Designing a nanobody against a SufE family protein

The target was a SufE family protein from a Chromatiales bacterium: METLERIIETFEFFEDWEDRYRYLEELGERLSAFPEGLKTPEHLVHGCVSQVWVVAEPQPGSQPTVLRFRGDSDTPIIKGILAILLAMYDGRTPDEALALEPDELFQRLGIYEHLSPNRHVGVYAMVEKFRNLARACRRAA

The starting nanobody, numbered sequentially along its chain: QVQLVESGGGLVQAGGSLRLSCAASGSISGLFTMGWYRQAPGKQRELVAAILSSGIIGYADSVKGRFTLSRDNAKNTVYLQMNSLKPEDTAVYYCNVLDEGSYWGQGTQVTVSS

Co-folded model of the target and the binder:
């Protein structure tokens, strides 16, 4: 939550899209390492031109149960967008995660205005993957 | 985790100058996006200058042309040169790593008298 607020503040502080694009790439570069063993077809986000992997698991000892999300991509700008999604979704209960509105945030930050149609499709697929993982973790509880 | 220490504040007359320093300690595996915030009494903390890891620098409109941010990567230190200071610049100044949000130092007080 606090990390997301810092990302939004920084993004809005730099008004030029070229600077925001660079910031997205920097966010992606700073993601925690994603284990190669988790880059499997099961974790792949289908419908993206880029390769994108996302996993979620219950955080041990949490009550109520909160989820830990992790992800990676082979494409720097997509990895940056993934970093924003991770900041939104990580540490939430499944019900909280399912209530999130990432499309509203991406519209606010001007991301959708500057994405090509193919990248829009990929981002929607990424958001749906996060939602599906939250649903799966809720059912397992 | 990065520890941040601000210094260089003080009392100065309007029109004067101060140079703030923000020293980062701890393990930094790469360049961070860093910035200066300020908080006046009764107001929310606001970002006034920031530098992206790429070296791109931005300023709030209220300080453009008067404040200059610079970074010494070898020392993991960010500086804020503040010129033509005004009473409305009076605040506690903090540096922060923008995309990690949790690393606030104690700040350094800047007081500009008329």
């Amino acid at each position: 939550m606090e990390t997301l607020e810092r990302i939004i503040e920084t993004f809005e502080f730099f008004e030029d899209w070229e600077d925001r694009y660079r910031y997205l790439e920097e966010l992606g570069e700073r993601l925690s390492a994603f284990p190669e063993g988790l880059k499997t077809p099961e974790h792949l986000v289908h419908g993206c031109v880029s390769q994108v992997w996302v996993v979620a698991e219950p955080q041990p000892g949490s009550q109520p149960t909160v989820l830990r999300f992790r992800g990676d991509s082979d494409t720097p700008i997509i990895k940056g967008i993934l970093a924003i999604l991770l900041a939104m979704y990580d540490g939430r209960t499944p019900d909280e995660a399912l209530a999130l509105e990432p499309d509203e945030l991406f519209q606010r930050l001007g991301i959708y205005e500057h994405l090509s149609p193919n990248r829009h499709v990929g981002v929607y697929a990424m958001v749906e993957k996060f939602r599906n993982l939250a649903r799966a973790c809720r059912r397992a509880a | 985790q990065v520890q941040l220490v601000e210094s260089g504040g003080g009392l100065v007359q309007a029109g004067g100058s101060l140079r703030l320093s923000c020293a980062a300690s701890g393990s930094i595996s790469g360049l961070f996006t860093m910035g200066w915030y300020r908080q006046a009494p009764g107001k929310q903390r606001e970002l006034v200058a920031a530098i992206l890891s790429s070296g791109i620098i931005g300023y709030a409109d209220s300080v453009k042309g008067r404040f200059t941010l610079s970074r010494d990567n070898a020392k993991n230190t960010v500086y804020l040169q503040m010129n033509s200071l005004k009473p409305e610049d009076t605040a506690v100044y903090y540096c922060n790593v923008l995309d990690e949000g949790s690393y606030w130092g104690q700040g350094t007080q800047v007081t500009v008298s008329s």

All structures and effects on binding described here were computed, not measured in an experiment.

1. The first variant had tyrosine in place of Leu52, a CDR2 residue that rested against the target's Phe14 and Tyr23. Predicted binding was greatly reduced, so the starting design remained the parent sequence. The variant could not be placed reliably on the target, perhaps because a phenol ring was too bulky for the space beside those aromatic side chains.

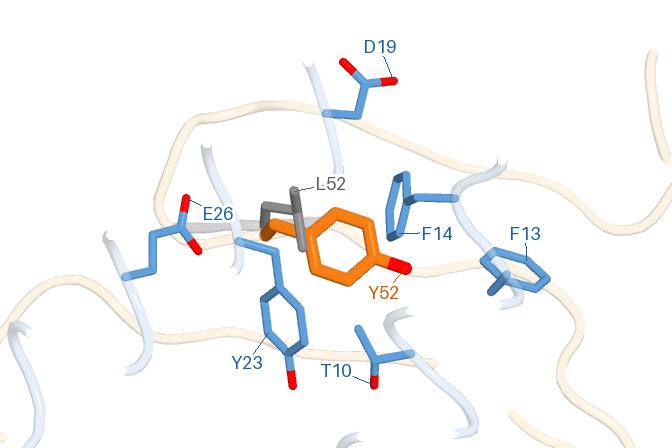
Tyrosine in place of Leu52, overlaid on the parent's pose near target Phe14 and Tyr23, with the old side chain gray, the new one orange and target residues blue. The close-ups each come from a single predicted structure, whose polar contacts are dashed; the text follows the consensus of the predictions, so the two can differ.

2. Next came serine in place of Gly58 in CDR2, where the glycine only grazed the target's Phe13 and Phe14. This variant was predicted to bind more tightly and became the parent sequence. Ser58 lay against both phenylalanines and hydrogen-bonded to the Phe13 backbone, suggesting that a small polar side chain filled a gap. Elsewhere, binder Ala60, Val97 and Asp99 gained contacts with target Phe13, Arg6 and Ile7, respectively, while Leu31 lost its backbone hydrogen bond to target Arg30.

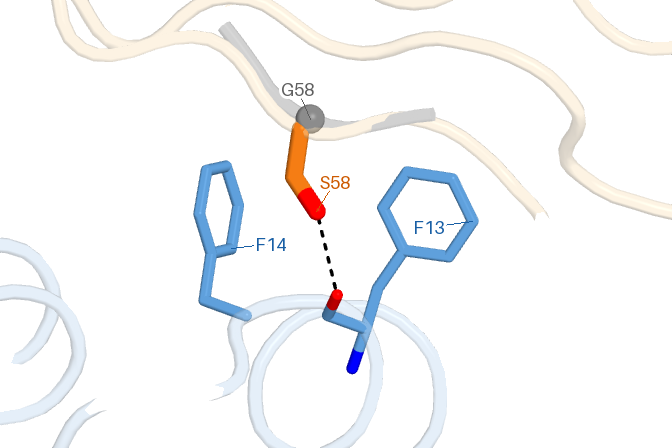
Serine in place of Gly58, with target Phe13 and Phe14.

3. Serine in place of Ala50 was paired with proline in place of Leu52. The old residues together covered the target's Phe13, Phe14 and Tyr23. Predicted binding fell sharply, and neither mutation was kept. No dependable pose emerged. A hydroxyl may have suited this greasy patch poorly, or proline may have distorted CDR2.

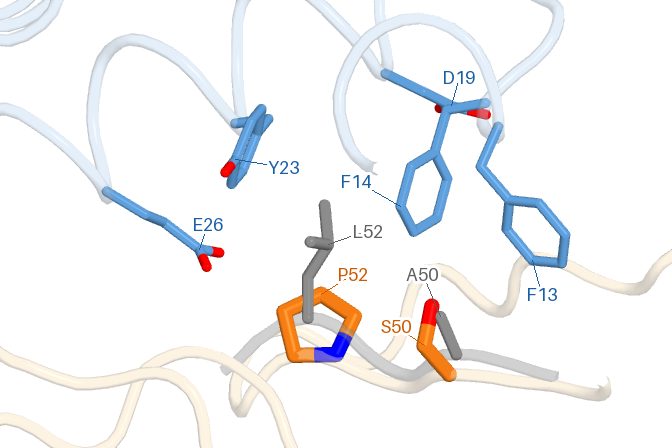
Serine in place of Ala50 and proline in place of Leu52, overlaid near target Phe13, Phe14 and Tyr23.

4. This variant carried asparagine in place of Tyr59 and arginine in place of Asp99. Tyr59 only brushed target Phe13, whereas Asp99 in CDR3 touched the target's Arg6 and Ile7, hydrogen-bonded to its Tyr23 and formed a salt bridge with its Arg30. The variant was predicted to bind more weakly and was dropped. Asn59 stayed peripheral, Arg99 scarcely reached target Glu2 and Arg6, and binder Ser54 lost its hydrogen bonds to target Glu26. Reversing the charge opposite Arg30 was the likelier cause, though it was not tested alone.

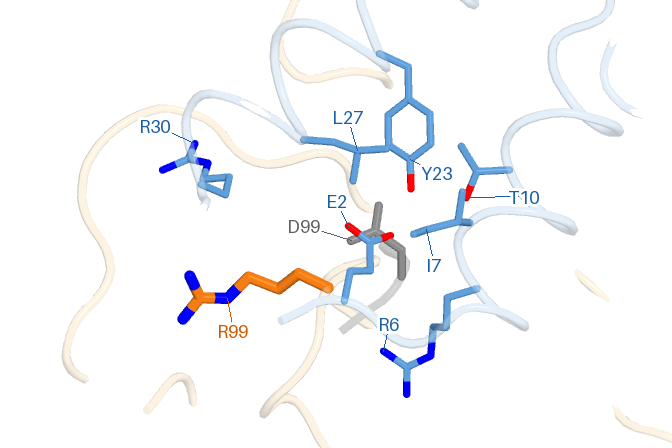
Arginine in place of Asp99, with target Glu2, Arg6, Ile7, Tyr23 and Arg30.

5. Arginine in place of Leu52 came with histidine in place of Ser54. The leucine sat on the target's aromatic patch, while the serine touched target Arg22 and hydrogen-bonded to Glu26. Predicted binding was much reduced, and the parent sequence stood. With no trustworthy complex to inspect, plausible causes included a charge on the nonpolar patch and a ring crowding Glu26.

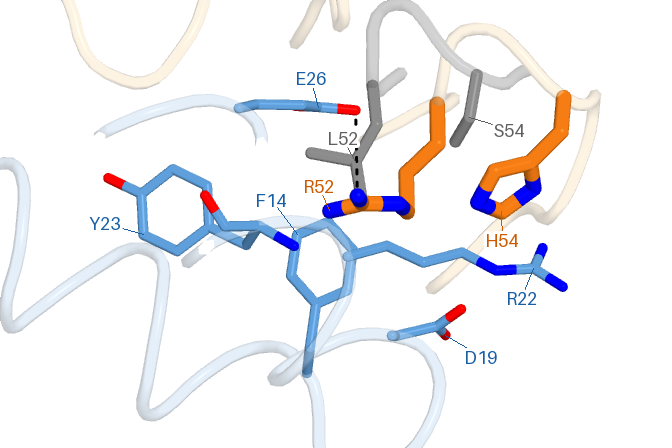
Arginine in place of Leu52 and histidine in place of Ser54, with target Phe14, Arg22, Tyr23 and Glu26.

6. Valine in place of Leu52 and leucine in place of Ser58 altered residues that both touched target Phe14. The pair was predicted to bind far more weakly and was discarded. Its position on the target was uncertain. Valine may have been too short to reach the aromatic rings, while leucine at 58 added bulk and removed a hydrogen-bonding hydroxyl.

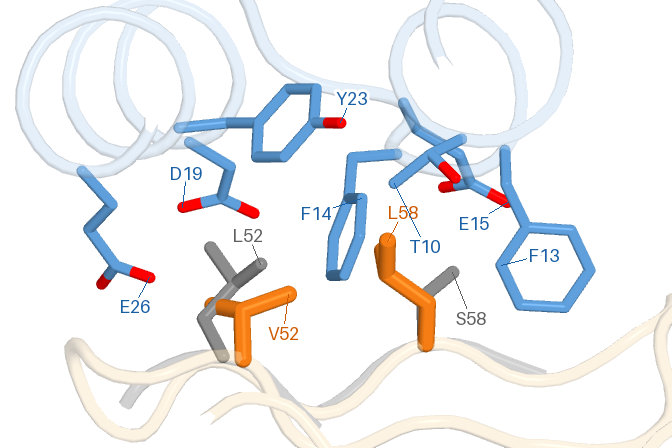
Valine in place of Leu52 and leucine in place of Ser58, overlaid near target Phe13, Phe14 and Tyr23.

7. Tyrosine in place of Leu52 returned, now with leucine in place of Asp99. Both old residues contacted target Tyr23, and the aspartate also paired with target Arg30. A large reduction in predicted binding left the parent sequence as it was. No reliable pose was found. The tyrosine might have been enough, as in the first variant, but leucine also could not form a salt bridge.

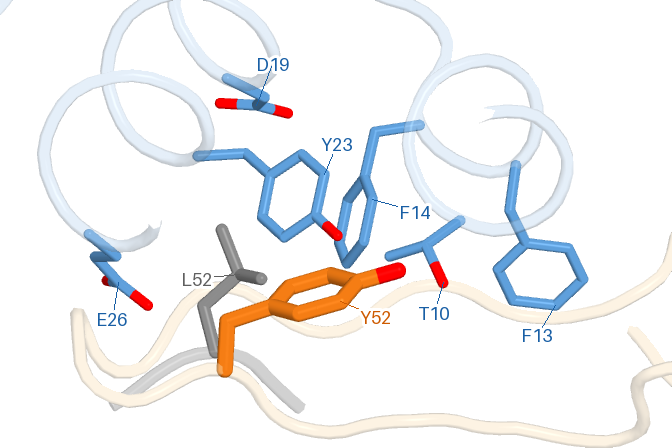
Tyrosine in place of Leu52, overlaid near target Phe13, Phe14 and Tyr23.

8. The next mutations were phenylalanine in place of Tyr59, at the fringe of target Phe13, and isoleucine in place of Leu98, which leaned on target Thr10. Predicted binding was reduced, and both were set aside. The new residues kept those contacts, but binder Asp99 lost target Ile7, and Glu100 lost a backbone hydrogen bond to target Arg6. Isoleucine branches close to the backbone and may have nudged CDR3, although the missing tyrosine hydroxyl could also have mattered.

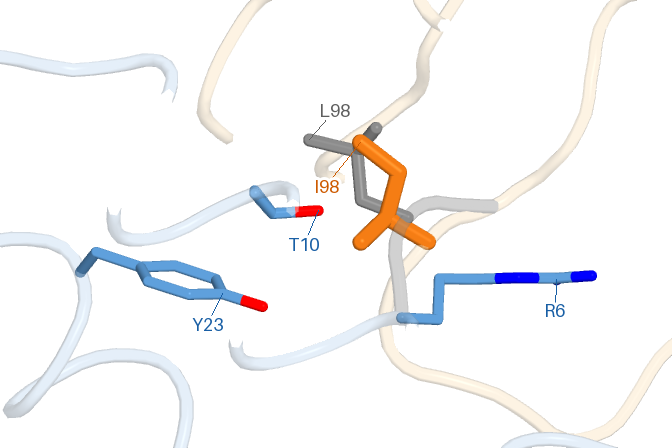
Isoleucine in place of Leu98, with target Arg6, Thr10 and Tyr23.

9. Tyrosine in place of Ser58 was tried alone, replacing the residue that nestled against target Phe13 and Phe14 and bonded to the Phe13 backbone. It was predicted to bind much more weakly and was not retained. The modelling gave no credible pose. Tyrosine also has a hydroxyl, but holds it at the end of a large ring, for which there was probably no room.

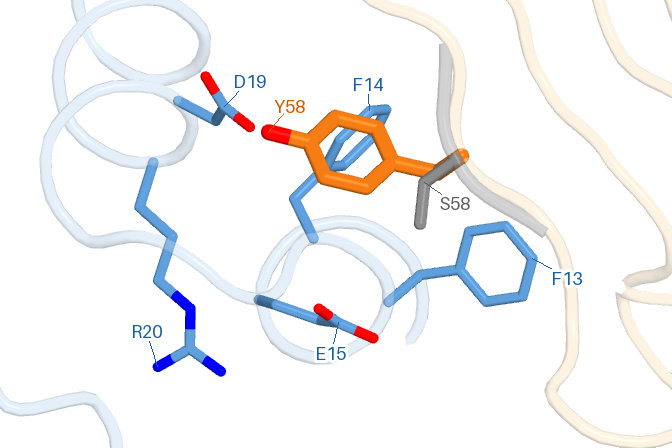
Tyrosine in place of Ser58, overlaid near target Phe13, Phe14 and Glu15.

10. In CDR1, lysine in place of Leu31 accompanied proline in place of Thr33. Leu31 had no consistent target contact by then, and Thr33 hydrogen-bonded to target Glu26. Predicted binding improved, making this the new parent sequence. Pro33 gave up that hydrogen bond and rested against target Arg30, which Lys31 just reached. Proline may have stiffened the loop, and lysine may have suited an exposed position, but their effects could not be separated.

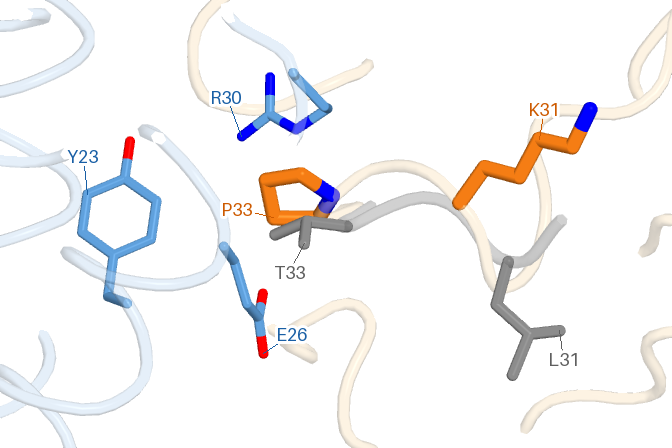
Lysine in place of Leu31 and proline in place of Thr33, with target Tyr23, Glu26 and Arg30.

11. Tyrosine in place of Asn96 and tryptophan in place of Val97 changed the base of CDR3. Asn96 skimmed target Arg6, and Val97 made a backbone hydrogen bond to it. Predicted binding dropped steeply, so the variant was rejected. Neither new ring held a steady target contact, and binder Pro33, Asp99 and Glu100 lost contacts with target Arg30, Ile7 and Arg6, respectively. The added bulk probably displaced the loop.

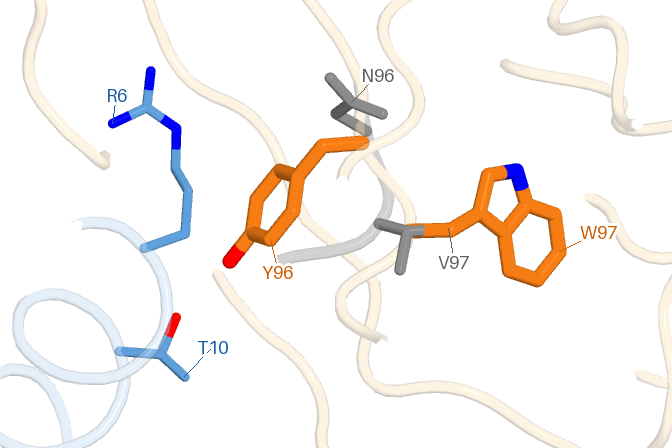
Tyrosine in place of Asn96 and tryptophan in place of Val97, with target Arg6 and Thr10.

12. Alanine in place of Ser53 was combined with asparagine in place of Ser102. Ser53 hydrogen-bonded to target Glu26 through both backbone and side chain, while Ser102 lightly touched target Glu2 and Arg6. Predicted binding was essentially unchanged, and the parent sequence was kept. Ala53 lay against Glu26 and retained the backbone bond, suggesting that the hydroxyl was dispensable. Asn102 remained marginal.

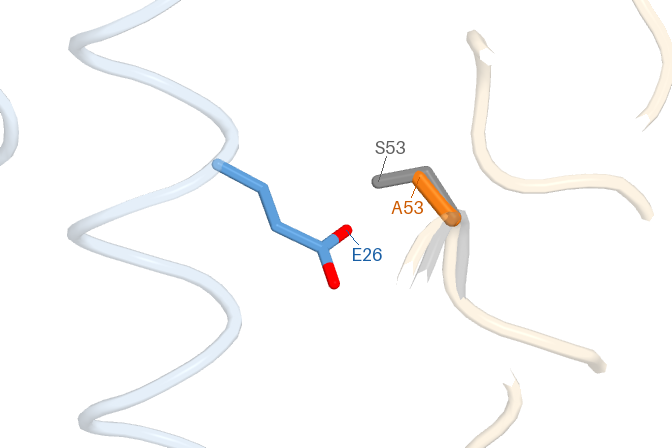
Alanine in place of Ser53, with target Glu26.

13. This variant had tyrosine in place of Phe32, which lay against target Arg30, and phenylalanine in place of Leu98, which contacted target Thr10 and Arg6. It was predicted to bind about as tightly as the parent sequence and was not adopted. Tyr32 stayed on Arg30, while Phe98 left Thr10 and leaned on Arg6. New hydrogen bonds from binder Tyr37 to target Glu9 and from Asn96 to Arg6 may have offset losses that included Asp99's contacts with target Ile7 and Tyr23.

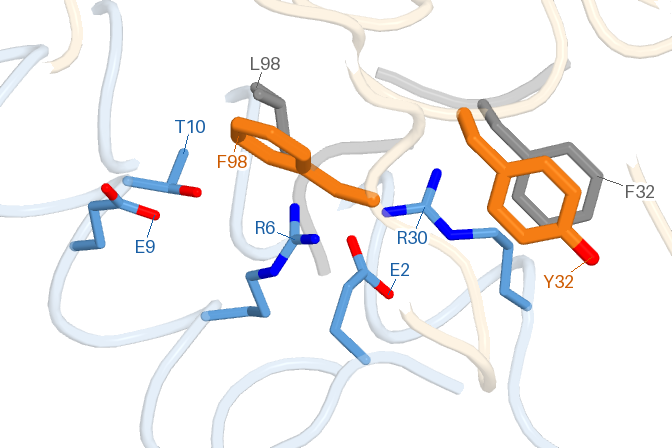
Tyrosine in place of Phe32 and phenylalanine in place of Leu98, with target Arg6, Glu9, Thr10 and Arg30.

14. Tyrosine in place of Phe32, the ring beside target Arg30, was then tested by itself. Predicted binding hardly moved, and phenylalanine stayed. Tyr32 made the same contact, so the ring apparently did the work with little help from a hydroxyl.

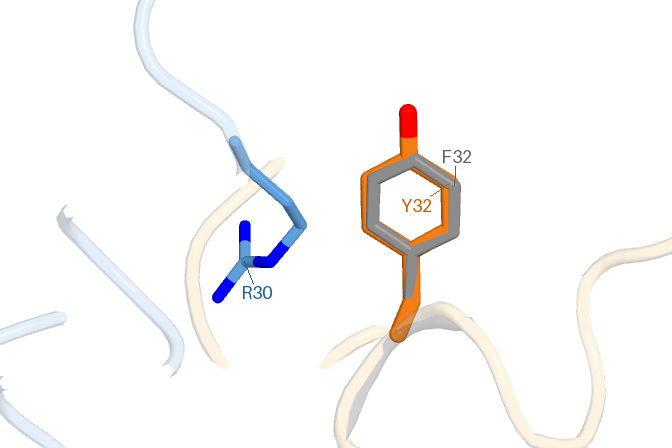
Tyrosine in place of Phe32, with target Arg30.

15. Valine in place of Ile51 came with glycine in place of Leu52. Ile51 made only glancing contact with target Phe14, whereas Leu52 sat against both Phe14 and Tyr23. The variant was predicted to bind far more weakly and went no further. The nanobody adopted a different pose, with Val51 grazing target Tyr124 and Gly52 grazing Asp103 and Tyr124. Removing the leucine side chain probably cost it a hydrophobic anchor.

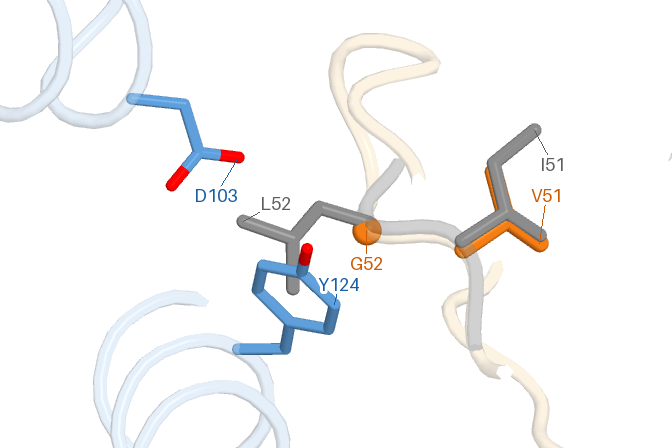
Valine in place of Ile51 and glycine in place of Leu52, with the parent overlaid, near target Asp103 and Tyr124.

16. Alanine in place of Ser53 reappeared alongside threonine in place of Ile57. The serine hydrogen-bonded to target Glu26, and the isoleucine lay at the edge of target Phe14. Predicted binding was improved, and both mutations entered the parent sequence. Ala53 kept the backbone bond, Thr57 stayed peripheral, and binder Lys31 gained a backbone hydrogen bond to target Arg30, while binder Pro33, Leu47 and Glu100 lost contacts. These shifts did not clearly explain the gain. Variant 12 hinted that the threonine mattered, but neither mutation was tested alone.

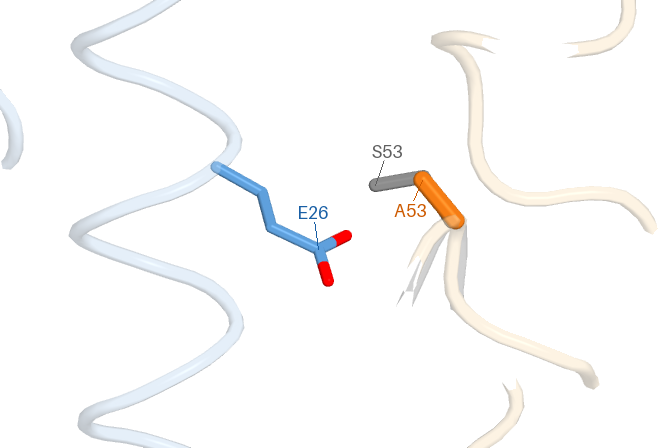
Alanine in place of Ser53, beside target Glu26.

17. Phenylalanine in place of Leu52 was joined by arginine in place of Leu98. The former leucine touched target Phe14 and Tyr23, and the latter target Thr10. Predicted binding was greatly reduced, and neither mutation was carried forward. No convincing pose resulted. The ring may have crowded the aromatic patch, and the arginine may have been repelled by target Arg6.

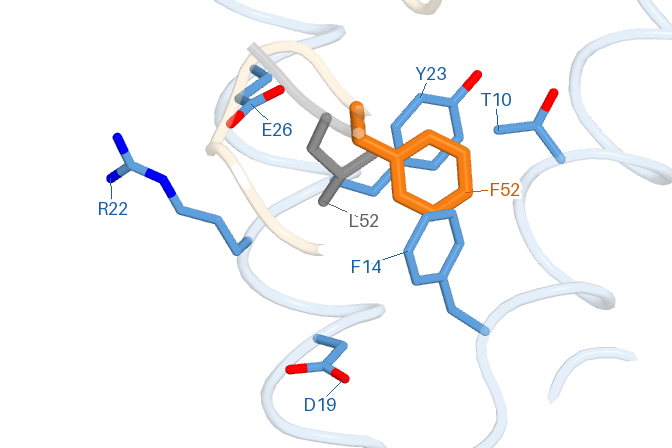
Phenylalanine in place of Leu52, overlaid near target Thr10, Phe14 and Tyr23.

The best design was variant 16, which carried Lys31, Pro33, Ala53, Thr57 and Ser58 and was predicted to bind far more tightly than the starting nanobody, with a confidently modelled interface.

Its sequence: QVQLVESGGGLVQAGGSLRLSCAASGSISGKFPMGWYRQAPGKQRELVAAILASGITSYADSVKGRFTLSRDNAKNTVYLQMNSLKPEDTAVYYCNVLDEGSYWGQGTQVTVSS

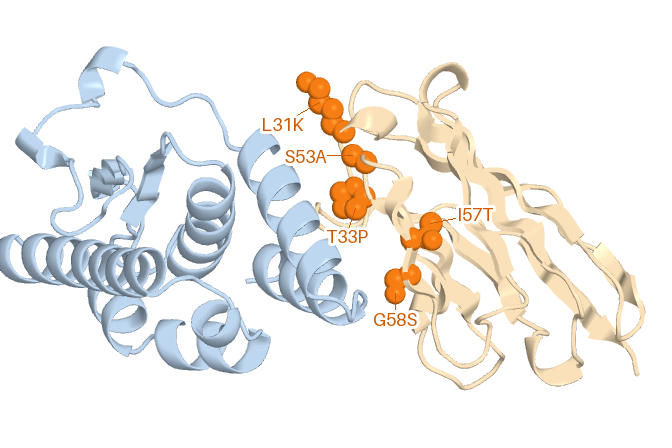
The final complex, with the target pale blue, the binder pale orange and side chains that differ from the start as orange spheres.

The predictions favored a close fit between CDR2 and the target's Phe13, Phe14 and Tyr23, supplied by the binder's aliphatic Ala50, Leu52 and Ile56 and its small, hydrogen-bonding Ser58. Every variant that replaced Leu52 fared much worse, although only tyrosine was tested alone. Around that core, the preferred designs met target Glu26 with binder Ser54 and the backbone of residue 53, target Arg30 with an aromatic ring at 32 and an acidic Asp99, and target Thr10 with Leu98. Lysine at 31 with proline at 33, and alanine at 53 with threonine at 57, were favored as pairs. The predictions argued against changing Leu52 or putting bulk at 58 and, less directly, against large rings at 96 and 97 or positive charge at 98 and 99.